# Fitting a minibinder to a bacterial zinc ribbon protein

The binder covers a largely helical surface of its target, a bacterial zinc ribbon domain-containing protein. One stretch lies near the start of the target chain and another near its end, and both mix hydrophobic side chains with charged ones. The binder is a 67-residue miniprotein of three helices, with a long loop between the first two.

Target sequence: MAEIIEFGKKAQDFKSEQDNAERRRKIESLRKIFQCTRCMLKCAKCGMQLNTQDSTQSRYAVPYPFCNSCKEEYDEYRARVEGGKRSAKYYWHNDTWMQVWESWLKHRQCLDTYRQSKEFLQLLHEVEDFLGK

Starting binder: SMSRERAARALFHLIDVATDDIRFPEEPLSPEDQALVERIRTSAEAFDENGEGLEEALRAVLEWIEQ

Here is the predicted structure of the unmutated complex.
């Protein structure tokens, strides 16, 4: 009935099973993002590997590296946001599709803002101190 | 100063920041940046598996975030 699993130093660094499970999920997410043995550049939106020689010209300056398909979606999104009378390219580019793009872009902006925050910069300084700069 | 436990929690937070970081210019990653990404992945995996390499993982992810 008793289940005792002794973890060495690593177990002492993490005190709960919930903390360990979350750590594993984060490592697995990292593996998925960095998994491509030949991937050097990926589309920021969909994750498709980008060909550095196929730079499709976009009507709007793209804020992130996008594949050609996502560049086209971004152009449509921008044109519709900026008051153009352009109809959706596909019937599934509906109002909630527009909201998906808007939310994705806002999330990126919030991440950029967070990385400039006082508390985040303090964390980086504390890590530098831990490492002995 | 930061305890080892808090440093480990900071590591995984900074890995989240790095995995959401989209700083890919018009050109592909340099060989140095590719190696840095691999350092982050392998050192974090080593820490998860056997508790070694916490300092290297932190150093690598910090280098990525601050460039």
């Amino acid at each position: 009935m008793a289940e005792i699993i002794e973890f060495g130093k690593k177990a002492q660094d993490f005190k709960s099973e919930q903390d360990n499970a979350e750590r594993r999920r984060k490592i697995e997410s990292l593996r998925k993002i960095f998994q491509c043995t030949r991937c050097m550049l990926k589309c920021a939106k969909c994750g498709m590997q980008l060909n550095t020689q196929d730079s499709t010209q976009s009507r709007y300056a793209v804020p992130y590296p996008f594949c050609n398909s996502c560049k086209e979606e971004y152009d449509e999104y921008r044109a519709r946001v900026e008051g153009g009378k352009r109809s959706a390219k596909y019937y599934w580019h509906n109002d909630t599709w527009m909201q998906v793009w808007e939310s994705w872009l806002k999330h990126r902006q919030c991440l950029d803002t967070y990385r400039q925050s006082k508390e985040f910069l303090q964390l980086l300084h504390e890590v530098e101190d831990f490492l002995g700069k | 100063s930061m305890s080892r436990e808090r440093a480990a929690r900071a590591l995984f937070h900074l890995i989240d920041v790095a995995t959401d970081d989209i700083r890919f210019p018009e050109e592909p990653l340099s060989p140095e940046d590719q190696a840095l990404v691999e350092r982050i992945r392998t050192s974090a995996e080593a820490f998860d598996e056997n508790g070694e390499g916490l300092e290297e993982a932190l150093r690598a992810v910090l280098e990525w975030i601050e460039q």

Every structure and every effect on binding here is computed, and none is measured. Each design makes its changes to the best binder so far, called the incumbent.

## Contacts across the three helices

Is predicted binding to the target diminished in the D48V design?

Result: No, it is enhanced. In helix 2, binder D48 forms a salt bridge with target R23 and a backbone hydrogen bond to K10, and rests against I27. Valine gives up both polar links and lies against target R23, K26 and I27. The long carbon stems of arginine and lysine, next to an isoleucine, plausibly suit a small hydrophobic partner. D48V is carried forward.

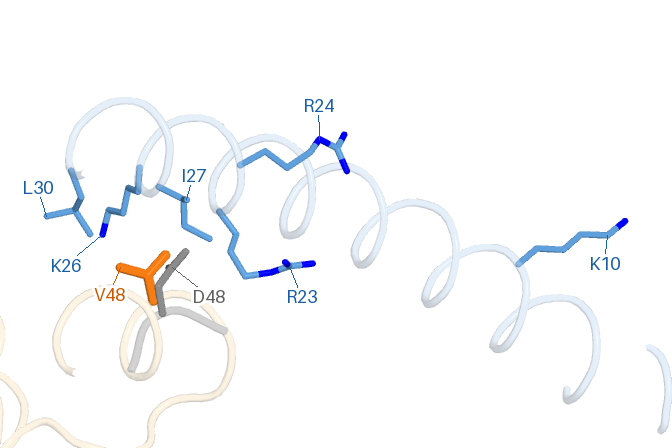
D48V, with the old side chain in gray, the new one in orange, and target residues including R23, K26 and I27 in blue. Each close-up shows one of several predicted models, with close polar atoms joined by dashes; some don't hold up in repeat predictions, and the text doesn't count them.

Claim: L14V+L62H is a better predicted binder than the incumbent. Agree or disagree?

Result: Disagree; it is predicted to bind far worse. Binder L14 in helix 1 meets target F120 and L124, while binder L62 in helix 3 meets target L124, V127 and E128. The new design cannot be placed reliably, so its contacts are unknown. Shrinking one leucine and making the other polar probably undermines their shared hydrophobic patch.

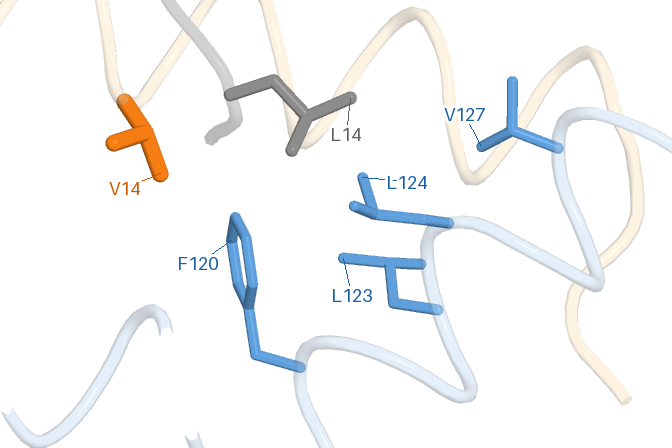
L14V, laid onto the earlier design's pose, beside target F120, L123, L124 and V127.

Is V17D+A44V expected to be a stronger or weaker binder than the incumbent?

Result: Much weaker, with no dependable model of the complex. Binder V17 in helix 1 touches target L111 and Y114 and makes a backbone hydrogen bond to R115. Binder A44 in helix 2 sits against target L30. Aspartate may bury a charge and valine may crowd a tight space, but the two effects cannot be separated.

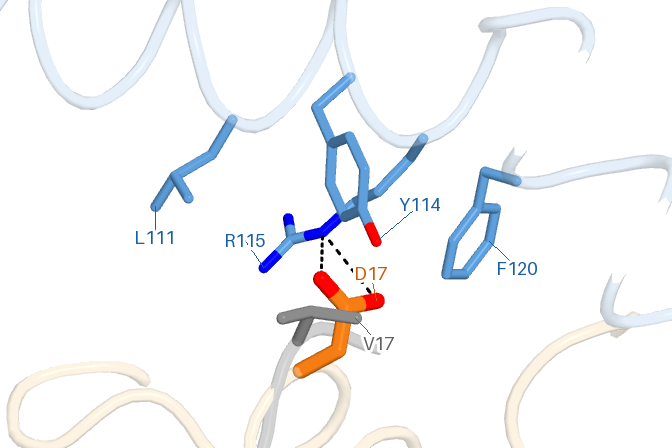
V17D with target L111, Y114, R115 and F120.

Does V17I+F24Q+A44G diminish modelled binding?

Result: Yes, greatly. Binder I17 contacts target Y114, R115 and F120, without valine's backbone hydrogen bond. In the loop, F24Q exchanges target K42 and C43 for P65 and a hydrogen bond to R108, while binder G44 all but loses target L30. The whole binder also shifts, so the loss cannot be assigned to one change.

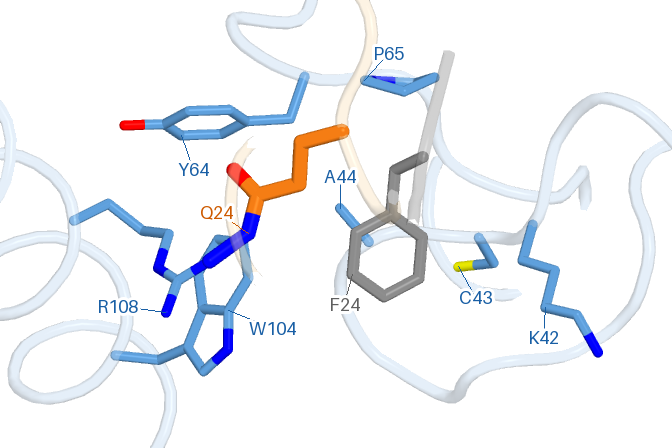
F24Q among target K42, C43, A44, P65 and R108.

Claim: Q34I+R41I+E66R is predicted to outdo the incumbent. Agree or disagree?

Result: Agree, it binds better in the prediction. In helix 2, Q34I moves its contact from target R38 to F34, and R41I extends from target F34 alone to L30 and R31 as well. In helix 3, E66R replaces a like-charge pairing with target E128 by a salt bridge and also touches L124. Broader hydrophobic cover and matched charges are both plausible causes. All three changes are kept.

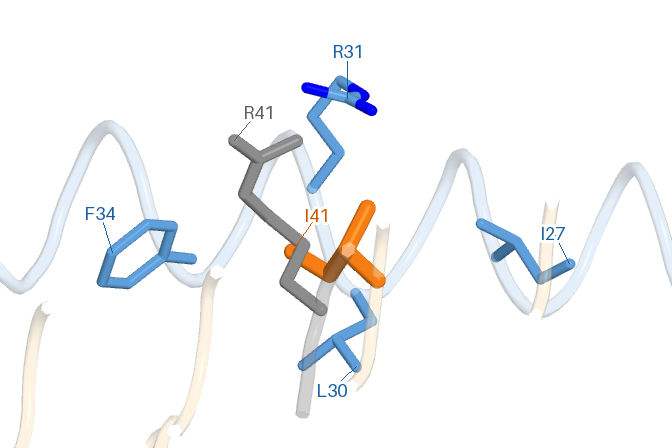
R41I with target I27, L30, R31 and F34.

## The loop and its flanking helices

Is I22V+V48Y a stronger or weaker predicted binder than the incumbent?

Result: Far weaker. Near the end of helix 1, binder V22 retains isoleucine's contacts with target L30, F34 and T37 and adds I33. Binder Y48 stays against target R24 and I27, gaining a hydrogen bond to R24 but losing N20. The binder loop also loses contacts with target C43 and T37. Tyrosine may be too bulky here, though these modest differences hardly explain so large a drop.

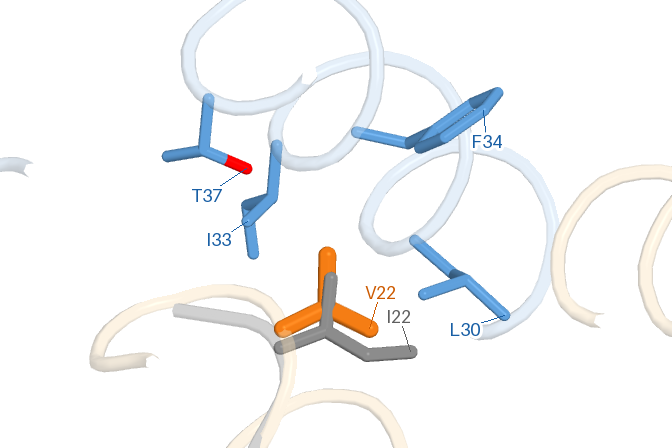
I22V with target L30, I33, F34 and T37.

Is computed binding diminished by I34Q?

Result: No, it is about the same. The restored glutamine lies against target F34 just as isoleucine does. This suggests that the earlier gain comes mainly from R41I, E66R or both. The incumbent keeps I34.

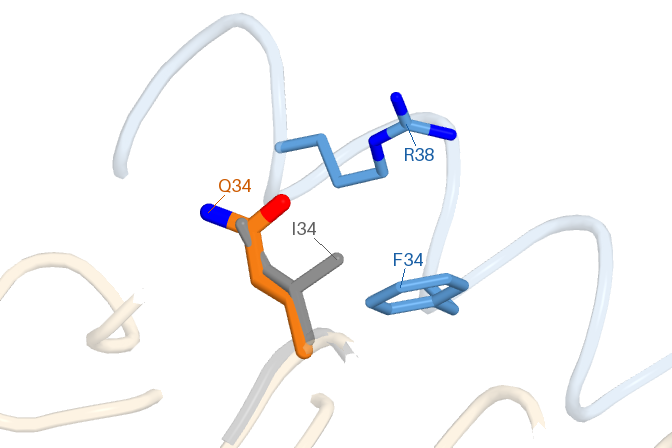
I34Q beside target F34 and R38.

Claim: E26R+E38D+E45D improves on the incumbent's predicted binding. Agree or disagree?

Result: Disagree; it is about equal and is not adopted. Binder E26 only grazes the target, whereas R26 reaches target Y64 and forms a salt bridge with D112. The shorter aspartates at binder positions 38 and 45 lose their salt bridges to target R38 and R31, respectively. The gain may offset the losses, or these charge pairs may all matter little.

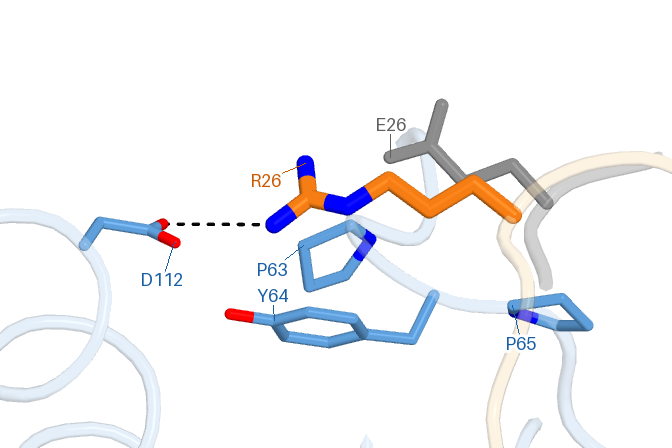
E26R with target P63, Y64, P65 and D112.

Is F24Q+I34R modelled as a stronger or weaker binder than the incumbent?

Result: Weaker. Binder position 24 leaves target C43 and A44 to hydrogen-bond with R108. Binder R34 keeps the contact with target F34 and adds hydrogen bonds to the backbone of T37 and R38. Meanwhile, binder I22 loses target L30 and F34, and binder D20 loses its salt bridge to target R108. The new polar links apparently fail to repay those losses.

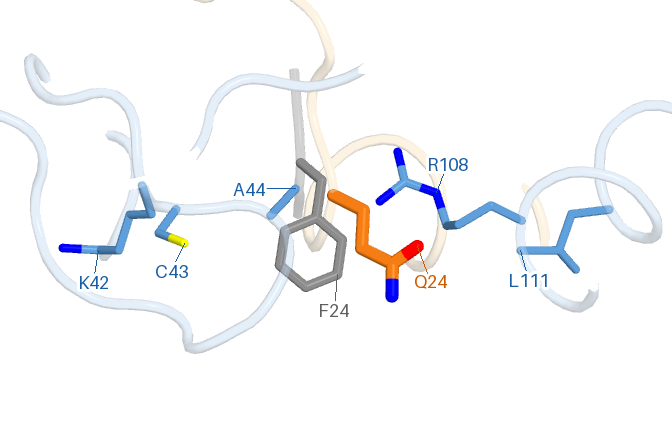
F24Q with target C43, A44, R108 and L111.

Is predicted binding diminished in the I41Y+E45I design?

Result: Yes, diminished. Binder Y41 keeps target L30, R31 and F34 and adds I27. E45I stays on target I27 but trades the R31 salt bridge for contact with E28. Binder I22 loses target L30 and its backbone hydrogen bond to T37, so a bulkier helix 2 face may be displacing helix 1.

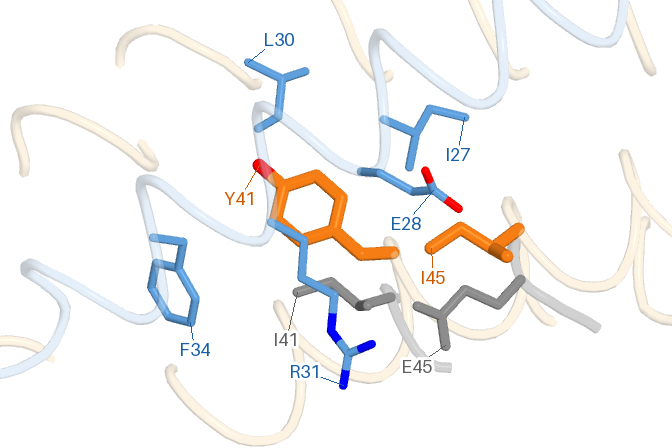
I41Y+E45I with target I27, E28, L30, R31 and F34.

## Helix 3, helix 1 and the loop

Claim: L58I is a better predicted binder than the incumbent. Agree or disagree?

Result: Disagree; the two are roughly level. Either side chain at this helix 3 position nestles against target V127, F130 and L131. The patch seems to accept different branching when size and hydrophobic character are preserved. The binder keeps L58.

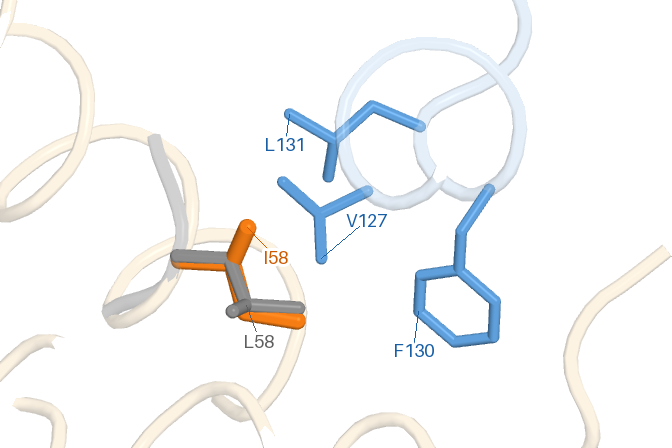
L58I against target V127, F130 and L131.

Is F24N expected to bind more strongly or more weakly than the incumbent?

Result: Neither, it is about on par. Asparagine keeps the loop's contact with target A44 and loses C43. An aromatic ring therefore seems dispensable here, which cautions against blaming its removal for the two F24Q outcomes. Binder F24 stays.

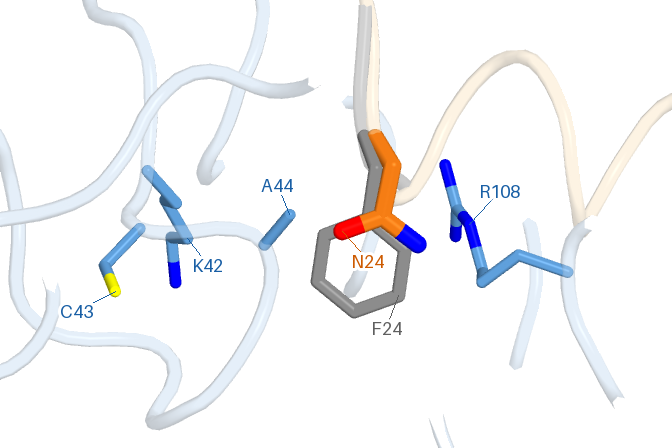
F24N with target K42, C43, A44 and R108.

Does R6K diminish modelled binding?

Result: No, it is essentially undiminished. Lysine preserves the salt bridge from helix 1 to target E126, so either positive side chain appears to serve. Binder R4 loses contact with target F130 at no evident cost. The incumbent retains R6.

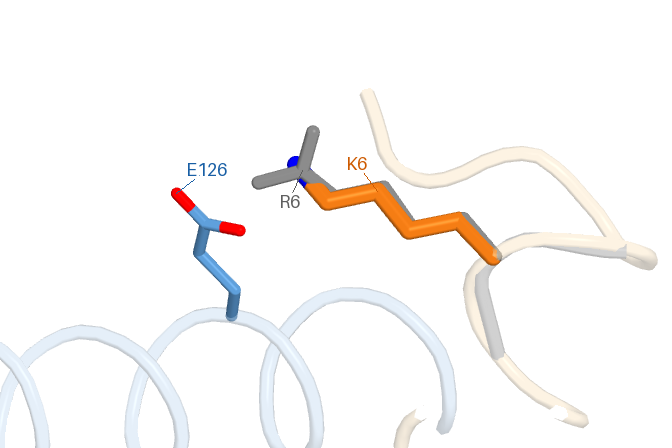
R6K beside target E126.

Claim: H13F+I22L+A44G is computed to bind better than the incumbent. Agree or disagree?

Result: Disagree; it is about equal. H13F loses a hydrogen bond to target Y114 but spreads its ring across Y114, F120 and L123. I22L keeps the backbone hydrogen bond to target T37 while losing L30 and F34, and A44G nearly lets go of target I27. Added packing at binder position 13 may balance the losses. None of these changes is kept.

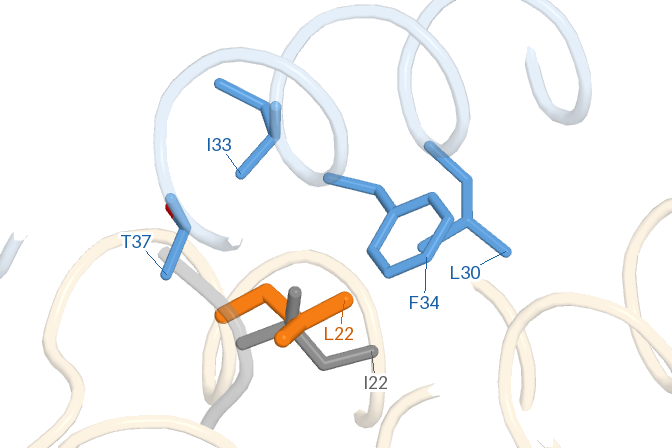
I22L with target L30, I33, F34 and T37.

Is E27R+E55Q a stronger or weaker predicted binder than the incumbent?

Result: Neither, so the incumbent stands. Binder loop position 27 only brushes target L41 with either charge. In helix 3, glutamine at position 55 leans on target L131 as glutamate does. Neither glutamate has a salt bridge with the target to lose, which may explain the tolerance.

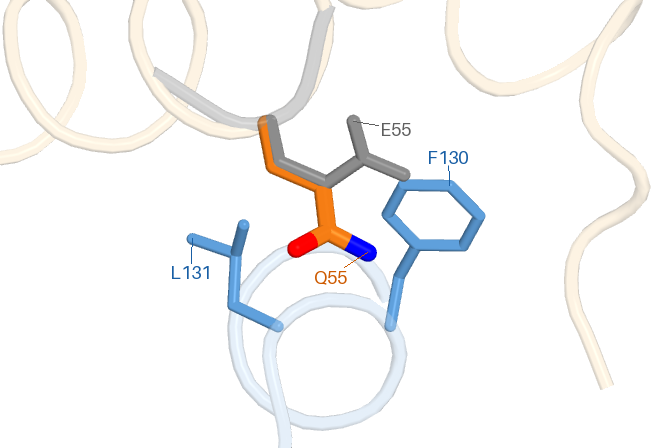
E55Q beside target F130 and L131.

Is predicted binding diminished in the A8K+L29M design?

Result: No, it is enhanced. Binder A8 in helix 1 scarcely reaches target R23, and K8 finds no lasting partner. In the loop, L29M keeps target F34 and adds T37. Binder I15 also gains target I27, and binder V48 gains a backbone hydrogen bond to target N20. Methionine's longer reach is a plausible cause, but neither change is tested alone. Both are carried forward.

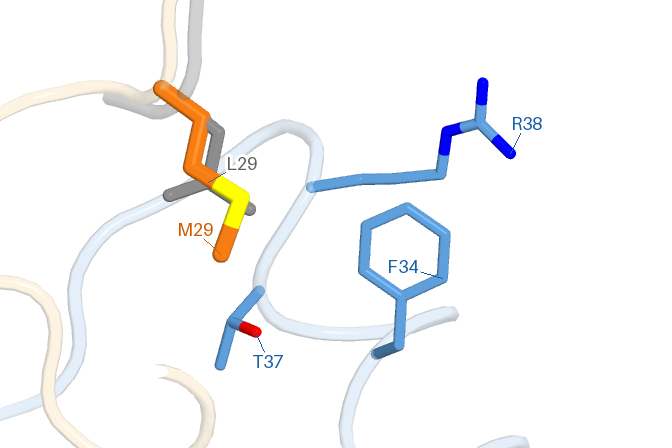
L29M with target F34, T37 and R38.

Claim: L58K is a better modelled binder than the incumbent. Agree or disagree?

Result: Disagree; it is predicted to bind far worse. Lysine still touches target F130 and L131 but loses V127, and neighboring binder R59 loses target L131. Since isoleucine is tolerated here, the likely problem is the cost of drawing a charged group out of water and into a hydrophobic patch.

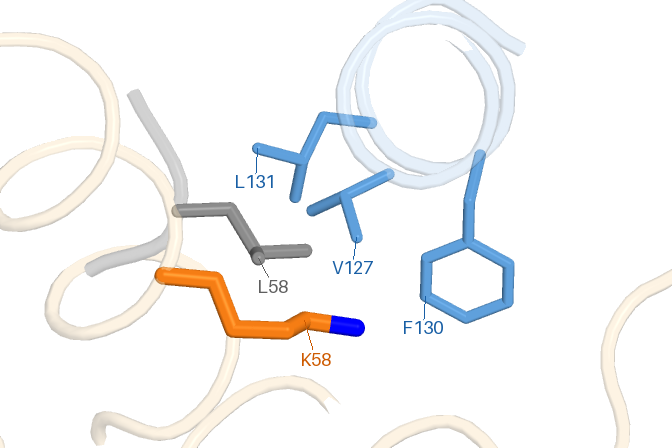
L58K against target V127, F130 and L131.

## The patch around target L30 and F34

Is V37F+I41S+T42Y expected to be a stronger or weaker binder than the incumbent?

Result: Much weaker. In helix 2, V37F keeps target F34 and adds L30, while position 42 hardly meets target R31 before or after. I41S trades its packing against target L30, R31 and F34 for a hydrogen bond to R31. Binder I22 also loses target L30 and its hydrogen bond to T37. Serine probably leaves the patch poorly covered, and the new phenylalanine may crowd binder I22.

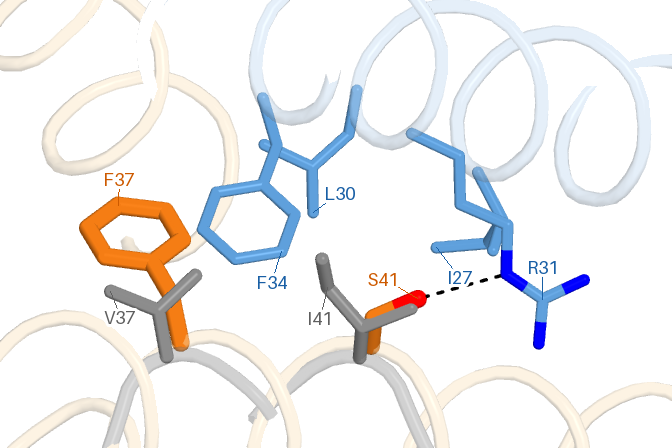
V37F+I41S with target I27, L30, R31 and F34.

Is computed binding diminished by I22M?

Result: Yes, diminished. Methionine keeps target L30 and F34 and adds I33, but the backbone hydrogen bond to T37 disappears. The salt bridge from binder D20 to target R108 goes too, although the design containing I22L loses it without a net cost. The likelier explanation is that the longer side chain moves the binder backbone away from target T37.

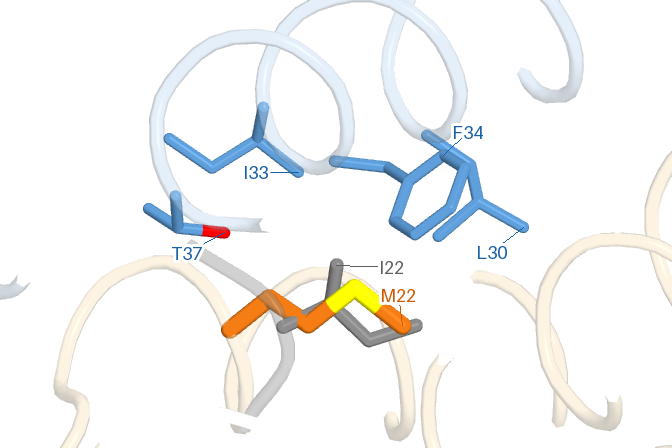
I22M with target L30, I33, F34 and T37.

## The whole interface

The best design carries A8K+L29M+Q34I+R41I+D48V+E66R. It is predicted to bind far better than the starting binder, and its interface is modelled with confidence.

Final binder: SMSRERAKRALFHLIDVATDDIRFPEEPMSPEDIALVERIITSAEAFVENGEGLEEALRAVLEWIRQ

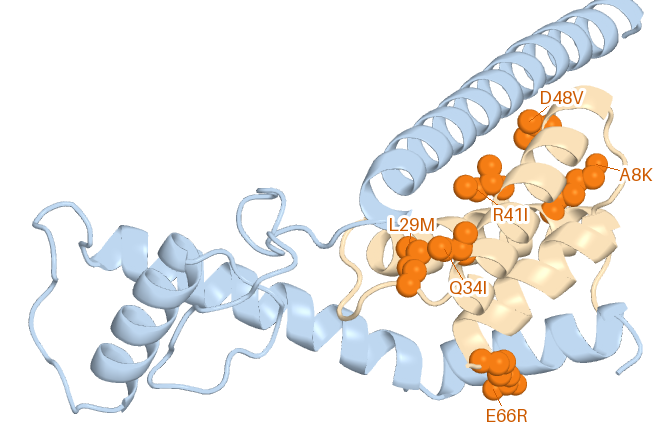
The final complex, with the target in pale blue, the binder in pale orange, and side chains that differ from the start as orange spheres.

What does this target want from a binder? The predictions favor well-fitted hydrophobic side chains on two patches. Around target I27, L30 and F34, these are binder I22, M29, V37 and I41, with valine preferred to aspartate at nearby position 48. Fit seems to matter more than bulk, since every design seen to lose the backbone hydrogen bond from binder position 22 to target T37 fares worse. On target F120, L124, V127, F130 and L131, the predictions favor keeping binder L14 and L62, with leucine or isoleucine at 58.

Around these patches, the favored design matches charges: arginine or lysine at binder position 6 faces target E126, and arginine at 66 faces target E128. Binder positions 24, 27, 34 and 55 each tolerate at least one polar replacement.

The clearest thing to avoid is a positive charge at binder position 58, followed by methionine at 22. With less certainty, because the changes come in combination, the predictions also disfavor a smaller side chain at 14, polar ones at 17, 41 and 62, and large aromatic rings at 37, 41 and 48.